# Tuning a nanobody against a bacterial thioesterase

The starting design is a 124-residue nanobody modelled against a bacterial thioesterase, which it holds mainly through CDR3.

Target: MSYADTDPAGILYYATWFPRMEALQTEWLLLNGFRQDTLLERFGWWTVSRATHCDYLQAARLFEEITIELRVGEIGNCSVRFDFQMWRRSDQTLVATASNWLVTVSPDQKAIRLPEVFLTFLESGAAQ

Starting nanobody: QVQLVESGGGLVQAGGSLRLSCAASGFTVSTNTMGWYRQAPGKQRELVAAITAFGSTNYGDSVKGRFTISRGNAKNTVYLQMNSLSVEDTAVYYCARSLVFTPELTPHIEYDYWGQGTQVTVSS

A model of the two together, with the target as the first chain:
């Protein structure tokens, strides 16, 4: 973590989790065949973030190492919730949790049912 | 749907080597966190080795330097190479999958799917 990631008291500024969460989510989707910048060309649909929620449980400080974990959460009709946990490496404390809702959309930006190829992937990664 | 099938266990003399395989179906090994655990009679199940989709690994203290976890992506299989085996390595070895995607392993990672196990017996 850098100085830009903390407030004046040296505590991690809460909004800095979002870029890290997005990076991990994007990498996971890429590894599984859902490269975000090619979805429209390859599949005729893409995803947009609808909402993000974050619970800050413990302060994280400058130079602390944080591990981010991603799970598939609730799978809705047109959406999926990705769940994140942020753990401090030094003492294995859960410092934050978050969720990001992704919606599948058509080229005219209307929400659509999760396409079968995407739903099948999400279900293989969800708790059963 | 999801299955994990261990193989490669058996009887081996102390000082020997053995390679365990865990064939997976219903999901892709290379994009998941995978682990090997073992349980000796009368003892609790303990971590042997784990590997993330990013290639980060972790090993139990008693096996560091002797065991190596790896994966064969073309065969959708996780391996455990066990060298310099001793009687204390005698246990049932289990393959497991976690639903957690992370670049680095933590001690709290949960595993949702477990194989049936394969017996490893080390004779003196």
């Amino acid at each position: 973590m850098s100085y830009a990631d903390t407030d004046p008291a040296g505590i991690l500024y809460y909004a800095t989790w979002f870029p890290r969460m997005e990076a991990l989510q994007t990498e996971w989707l890429l590894l599984n065949g859902f490269r975000q910048d090619t979805l429209l060309e390859r599949f005729g649909w893409w995803t947009v973030s609808r909402a993000t929620h974050c619970d800050y449980l413990q302060a994280a400080r400058l130079f602390e190492e944080i591990t981010i974990e991603l799970r598939v959460g609730e799978i809705g009709n047109c959406s999926v919730r990705f769940d994140f946990q942020m753990w401090r490496r030094s003492d294995q404390t859960l410092v934050a949790t978050a969720s990001n809702w992704l919606v599948t959309v058509s080229p005219d930006q209307k929400a659509i049912r999760l396409p079968e190829v995407f739903l099948t992937f999400l279900e293989s990664g969800a708790a059963q | 749907q999801v299955q994990l099938v261990e193989s490669g266990g058996g009887l081996v003399q102390a000082g020997g080597s053995l390679r365990l395989s865990c064939a997976a179906s219903g999901f892709t090994v290379s994009t998941n966190t995978m682990g090997w655990y073992r349980q000796a009679p009368g003892k609790q199940r303990e971590l042997v080795a784990a590997i993330t989709a990013f290639g980060s690994t972790n090993y139990g203290d008693s096996v560091k330097g002797r065991f190596t976890i790896s994966r064969g992506n073309a065969k959708n299989t996780v391996y455990l190479q066990m060298n310099s085996l001793s009687v204390e390595d005698t246990a049932v070895y289990y393959c497991a999958r976690s639903l957690v995607f992370t670049p680095e392993l933590t001690p709290h990672i949960e595993y949702d799917y477990w194989g049936q196990g394969t017996q490893v017996t080390v004779s003196s």

Nothing here is measured: the structures are predicted, and each effect on binding is a computational judgment of the modelled interface. Numbering is sequential along each chain, not an antibody scheme.

In CDR3, Phe101 pairs its backbone with target Leu70 on a strand and lays its ring against target Leu24, Trp28 and Leu31 on a helix. The rest of the loop reaches the target's Glu69, Trp87, Arg89 and C-terminal tail, while binder Thr31 (CDR1) and Phe54 (CDR2) rest on the helix. Each candidate is compared with the reference, meaning the best design so far.

## Candidate 1: T31N and T106S

Swapping in T31N and T106S is predicted to make the nanobody a stronger binder. Asn31 keeps the hydrogen bond to target Asn32 and adds one to the backbone of target Leu31. In CDR3, Ser106 gives up threonine's contacts with target Thr67 and Glu69. The amide's longer reach may help, though either substitution could be responsible. Both carry forward.

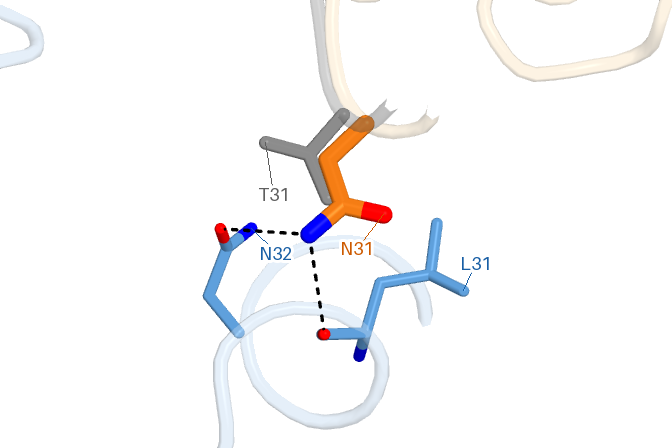
T31N beside target Leu31 and Asn32, with the old side chain gray, the new one orange and target residues blue. Throughout, dashed lines are the polar contacts of just the one model drawn; some don't hold up in repeat predictions, and the text doesn't count them.

## Candidate 2: R97S and S106H

Due to R97S and S106H, the modelled interaction is undermined. His106 gains packing and hydrogen bonds with target Glu69 and Trp87, but shortening CDR3's Arg97 removes its bond to the backbone of target Ser124. Binder Asn31 also loses its bond to the target backbone. The losses may outweigh the gains, and the reference stands.

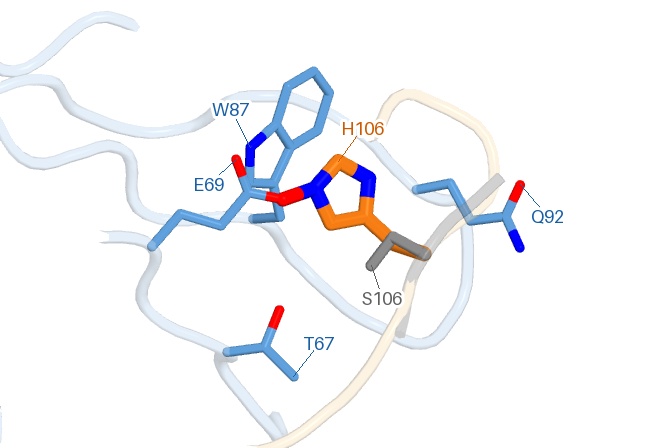
S106H with target Thr67, Glu69, Trp87 and Gln92.

## Candidate 3: T102V and H108R

Against the target, the T102V/H108R variant is predicted to perform far worse than the reference. It has no reliable placement, so only the old contacts offer clues. Valine lacks the hydroxyl with which Thr102 bonds to the backbone of target Ile68, and arginine replaces a compact ring lying against target Trp87.

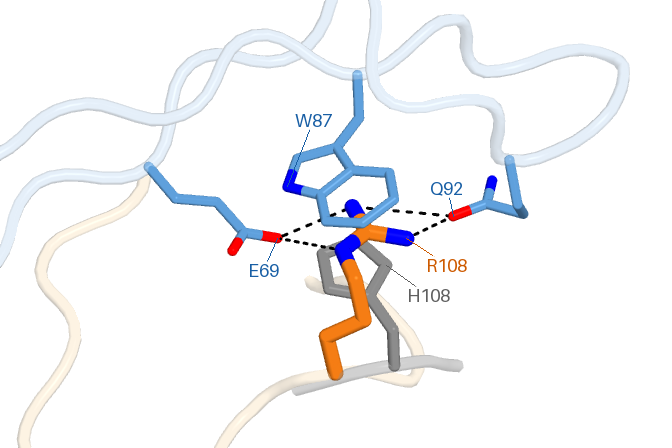
H108R with target Glu69, Trp87 and Gln92.

## Candidate 4: H108R and Y113M

As a variant of the reference, H108R/Y113M is a much weaker predicted binder. Arg108 forms a salt bridge with target Glu69, lies against target Trp87 and bonds to target Gln92. At the end of CDR3, Met113 loses only tyrosine's glancing contact with the target's tail. These contacts do not explain the drop.

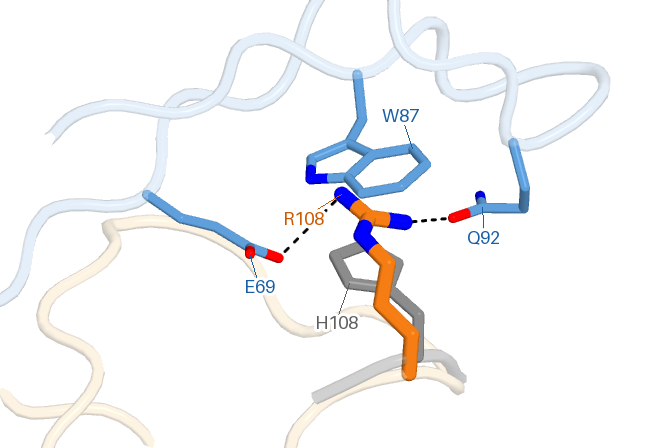
H108R beside target Glu69, Trp87 and Gln92.

## Candidate 5: V100A and F101W

Introducing V100A and F101W is expected to leave a far weaker binder, and no trustworthy pose emerges. Alanine trims a side chain that rests on target Glu69 and Arg71. Tryptophan may be too bulky for the space between the target's helix and Leu70, though the two effects cannot be separated.

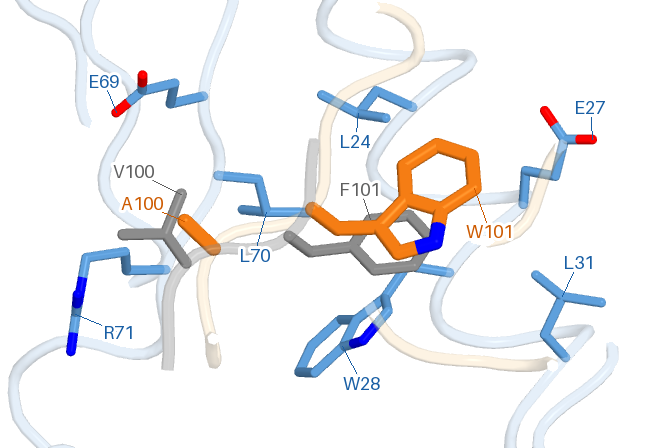
F101W and V100A with target Leu24, Glu27, Trp28, Leu31, Glu69, Leu70 and Arg71.

## Candidate 6: F27R and F101V

With F27R and F101V, the predicted interaction is reinforced. In CDR1, Arg27 forms a salt bridge with target Glu123, where phenylalanine had no lasting contact. Val101 touches less of the helix but keeps target Trp28 and the backbone pairing with target Leu70. Binder Thr28 now bonds to target Ser124, and binder Ser30 settles against target Trp28 and Phe121, perhaps because the smaller valine lets CDR1 approach. This becomes the reference.

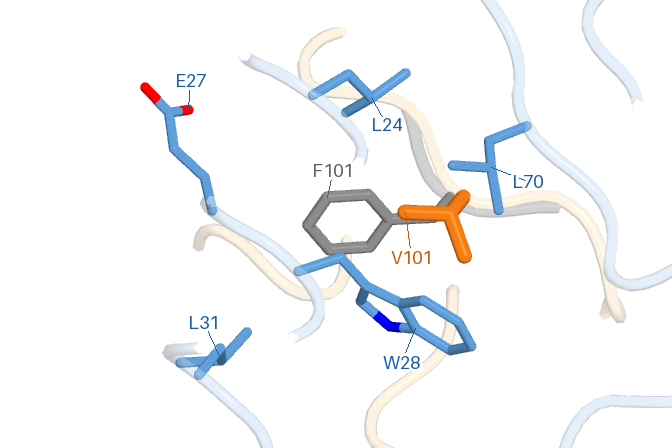
F101V with target Leu24, Glu27, Trp28, Leu31 and Leu70.

## Candidate 7: T102V and H108R

On this background, the T102V/H108R variant is computed to perform worse than the reference. Val102 still touches target Glu69 but loses the bond to target Ile68. Arg108 makes a salt bridge with that glutamate, while binder Arg97, Leu99 and Ser106 each lose a contact. Together, these changes suggest a less securely seated CDR3.

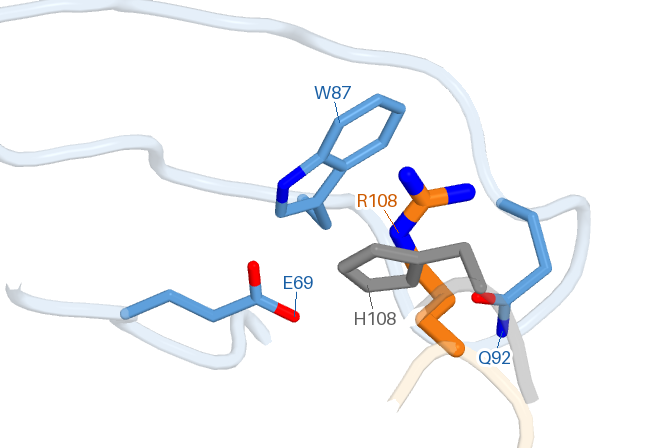
H108R among target Glu69, Trp87 and Gln92.

## Candidate 8: S30L and V100E

Relative to the reference, S30L/V100E is a weaker predicted binder. Leu30 keeps the packing against target Trp28 and Phe121 but loses serine's hydrogen bonds to target Ser124, as does binder Arg97. Glu100 pairs with target Arg71 while sitting close to target Glu69, so repulsion may offset the new salt bridge.

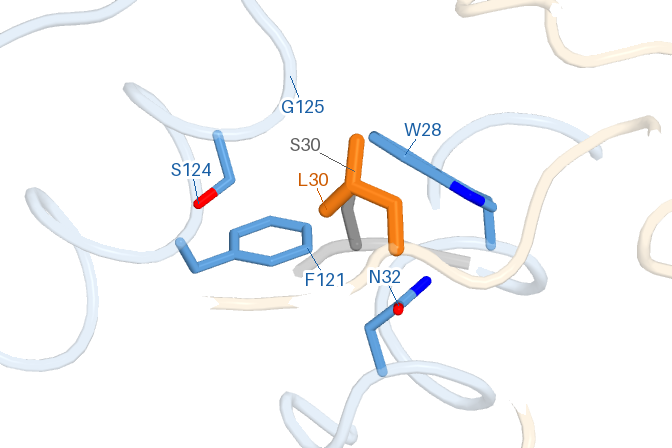
S30L with target Trp28, Asn32, Phe121, Ser124 and Gly125.

## Candidate 9: F54Y and Y113F

Swapping in F54Y and Y113F is predicted to weaken binding sharply, and the complex cannot be modelled with confidence. Phe54 nestles among target Leu24, Glu27, Trp28 and Leu31, whereas Tyr113 only grazes target Ala126. A hydroxyl forced into that largely nonpolar helix patch is the likelier culprit, though unproven.

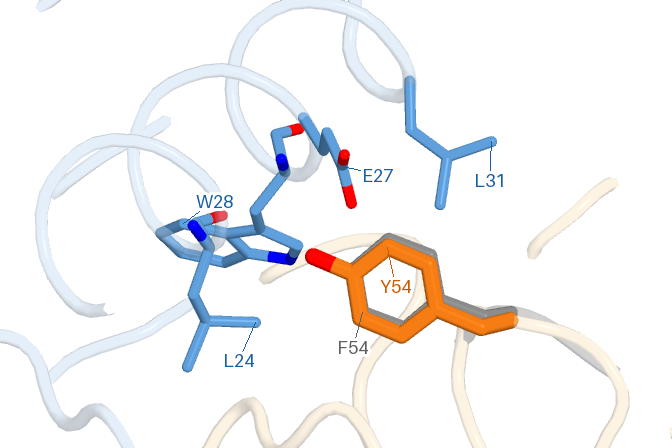
F54Y laid onto the earlier design's pose, with target Leu24, Glu27, Trp28 and Leu31.

## Candidate 10: N31T and T33V

Due to N31T and T33V, the computed interaction is strengthened. The restored Thr31 keeps its backbone bonds to target Trp28 and Asn32, adds a side-chain bond to the latter and leans on target Leu31. Framework Lys75 also reaches that leucine. Neither residue at binder position 33 holds a target contact, so any effect there is probably indirect. Both substitutions enter the reference.

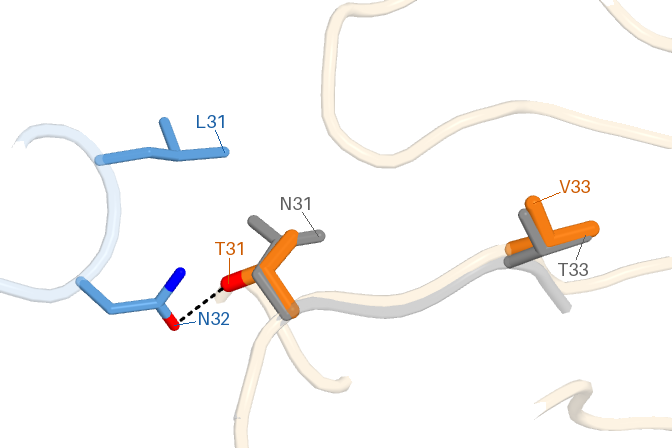
N31T and T33V with target Leu31 and Asn32.

## Candidate 11: S98D and E104Q

Against the target, the S98D/E104Q variant is expected to perform far worse than the reference, with no dependable pose. In CDR3, neutral glutamine cannot reproduce Glu104's salt bridge to target Arg89, a plausible cost. Asp98 also puts a charge where serine only brushed target Arg71, so the blame stays uncertain.

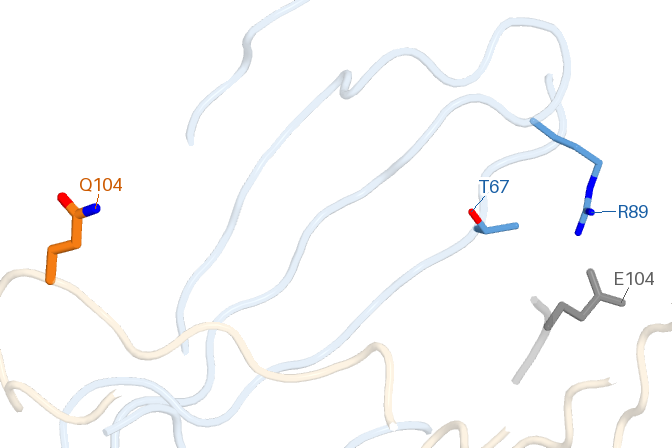
E104Q laid onto the earlier design's pose, with target Thr67 and Arg89.

## Candidate 12: T31N and V101F

As a variant of the reference, T31N/V101F is predicted to bind much more weakly. Phe101 regains target Glu27 and Leu31, but Asn31 lacks threonine's bonds to target Trp28 and Asn32. Binder Thr28 lets go of target Thr120 and Ser124, and binder Ser30 leaves target Trp28. The larger ring seems to gain its contacts at CDR1's expense.

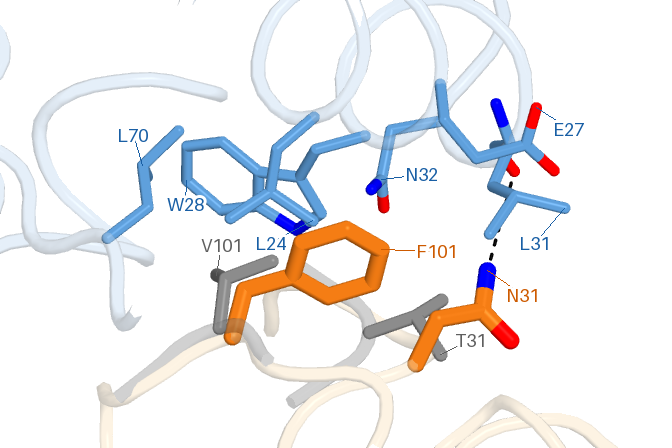
V101F and T31N with target Leu24, Glu27, Trp28, Leu31, Asn32 and Leu70.

## Candidate 13: V101F and Y111F

Putting in V101F and Y111F is expected to leave a weaker binder. CDR3 position 111 has no stable target contact either way. Phe101 again spreads over the helix, and binder Thr28 and Ser30 lose the same contacts as in the previous candidate. That repetition supports the idea that bulk here unseats CDR1.

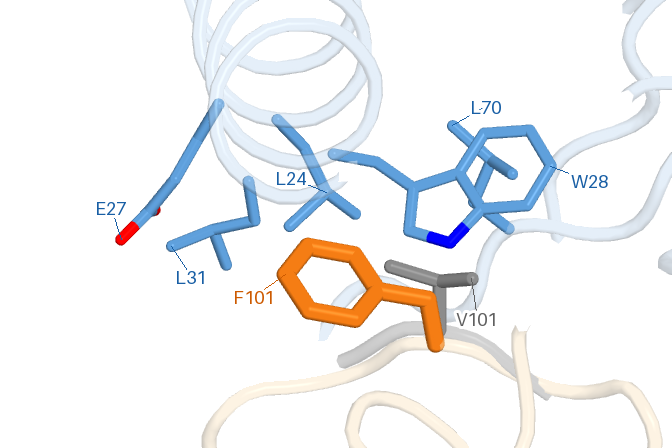
V101F with target Leu24, Glu27, Trp28, Leu31 and Leu70.

## Candidate 14: S30Y and L99T

With S30Y and L99T, the modelled interaction is weakened. Like leucine, Tyr30 touches more of the target but loses the backbone bond to target Ser124. Thr99 bonds to target Arg71 while giving up leucine's packing against target Gly125 and Ala126. Binder Thr28 and Lys75 also lose packing, which suggests a poorer fit around CDR1.

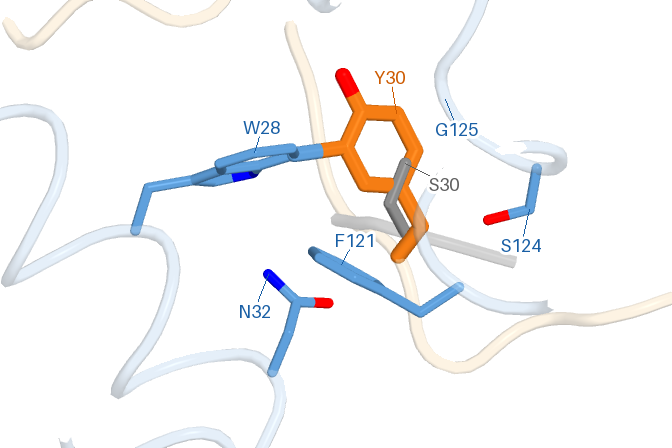
S30Y with target Trp28, Asn32, Phe121, Ser124 and Gly125.

## Candidate 15: N32W and V100A

The N32W/V100A variant is predicted to perform worse against the target than the reference. In CDR1, Trp32 presses on target Trp28 and Gly125, where asparagine made little contact, and Ala100 still meets target Glu69 and Arg71. Despite gains elsewhere, binder Thr28 loses its hold and binder Ser30 leaves target Trp28, so the indole may displace its neighbours.

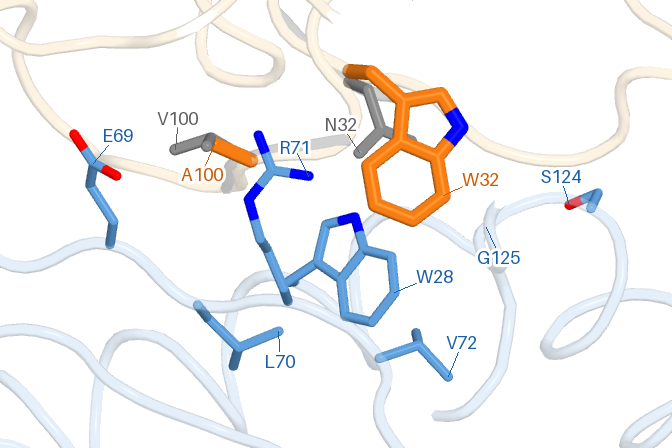
V100A and N32W with target Trp28, Glu69, Leu70, Arg71, Val72, Ser124 and Gly125.

## Candidate 16: A53G and Y113E

Compared with the reference, A53G/Y113E is computed to be about as effective a binder. CDR2's Ala53 only skims target Trp28 and Leu31, and glycine still skims the latter. Glu113 drops a marginal contact with target Ala126. Both positions appear peripheral, although some packing is lost elsewhere. The reference is unchanged.

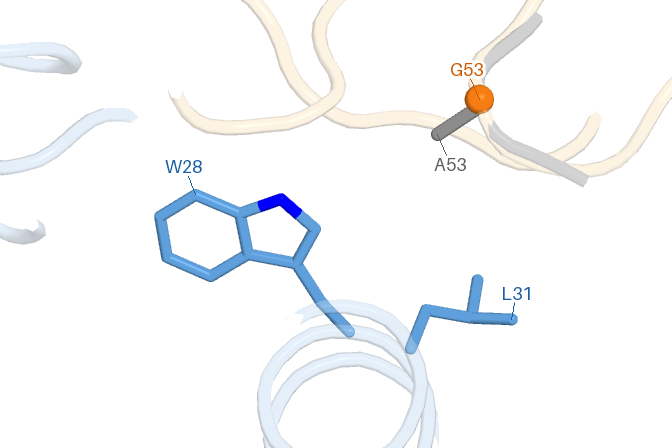
A53G with target Trp28 and Leu31.

## Candidate 17: V101N and T102H

Swapping in V101N and T102H is predicted to give a far weaker binder, with no convincing placement. Asparagine would bring a polar amide among target Leu24, Trp28 and Leu70, while histidine removes the hydroxyl that bonds to target Ile68. Either could loosen CDR3's grip on the strand.

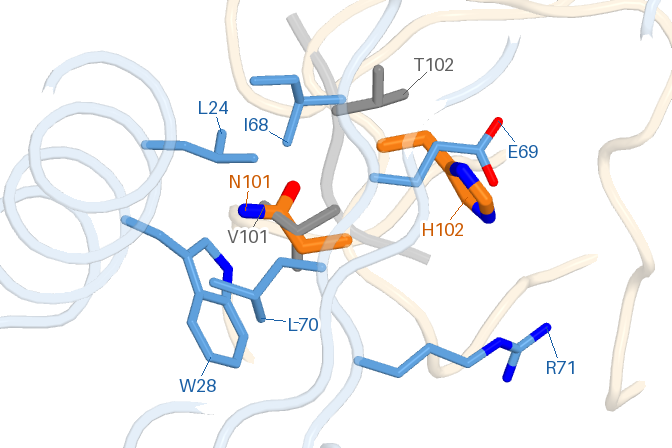
V101N and T102H laid onto the earlier design's pose, with target Leu24, Trp28, Ile68, Glu69, Leu70 and Arg71.

## Candidate 18: T28G and T102N

Due to T28G and T102N, the predicted interaction is severely undermined, and the pose is uncertain. Glycine removes Thr28's packing against target Thr120 and may make CDR1 floppier. Asn102 can donate hydrogen bonds, but perhaps not with the geometry that the backbone of target Ile68 requires.

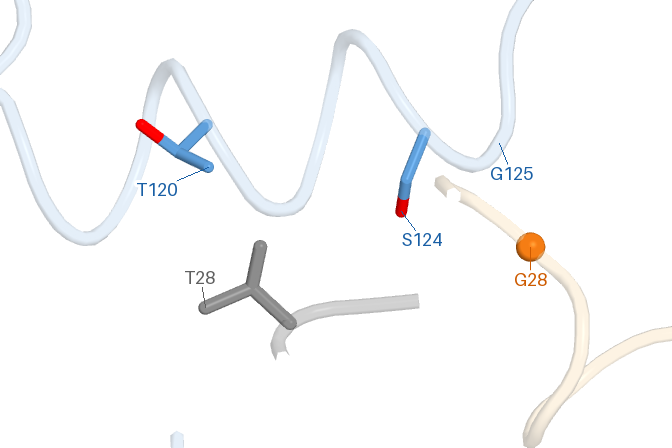
T28G laid onto the earlier design's pose, with target Thr120, Ser124 and Gly125.

## The final design and what this target wants

The best design is candidate 10, which carries F27R, T33V, F101V and T106S and is predicted to bind far better than the start.

Final nanobody: QVQLVESGGGLVQAGGSLRLSCAASGRTVSTNVMGWYRQAPGKQRELVAAITAFGSTNYGDSVKGRFTISRGNAKNTVYLQMNSLSVEDTAVYYCARSLVVTPELSPHIEYDYWGQGTQVTVSS

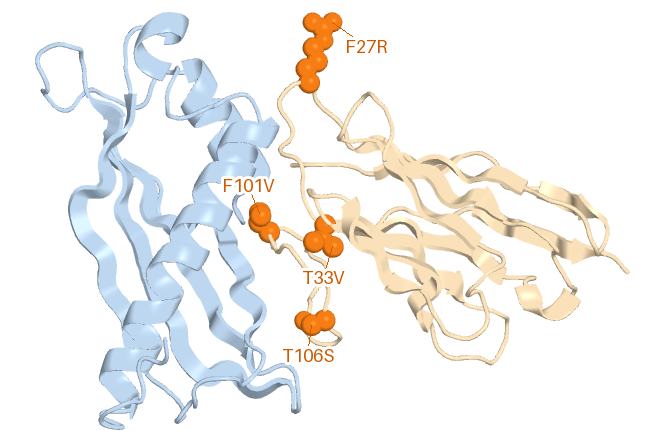
The final complex, with the target pale blue, the binder pale orange and side chains that differ from the start as orange spheres.

Because substitutions come in pairs, preferences at single positions are inferences. In CDR3, the predictions favor a compact hydrophobic Val101, backbone-paired with target Leu70, followed by Thr102 with its hydroxyl on the backbone of target Ile68. Around them, they favor keeping binder Arg97 for target Ser124, nonpolar Leu99 and Val100 for packing, acidic Glu104 opposite target Arg89, and His108 against target Glu69 and Trp87.

On the target's helices, they favor the binder's small Thr28, Ser30 and Thr31, which bring CDR1 within hydrogen-bonding reach, and the plain aromatic ring of Phe54. Binder Arg27 is retained, but its salt bridge is not among the final contacts.

The predictions argue against bulk at binder positions 30, 32 and 101, a polar residue at 101, an acid beside target Glu69, and replacing binder Thr102. Extra packing or a new salt bridge tends not to pay when it costs hydrogen bonds involving either chain's backbone.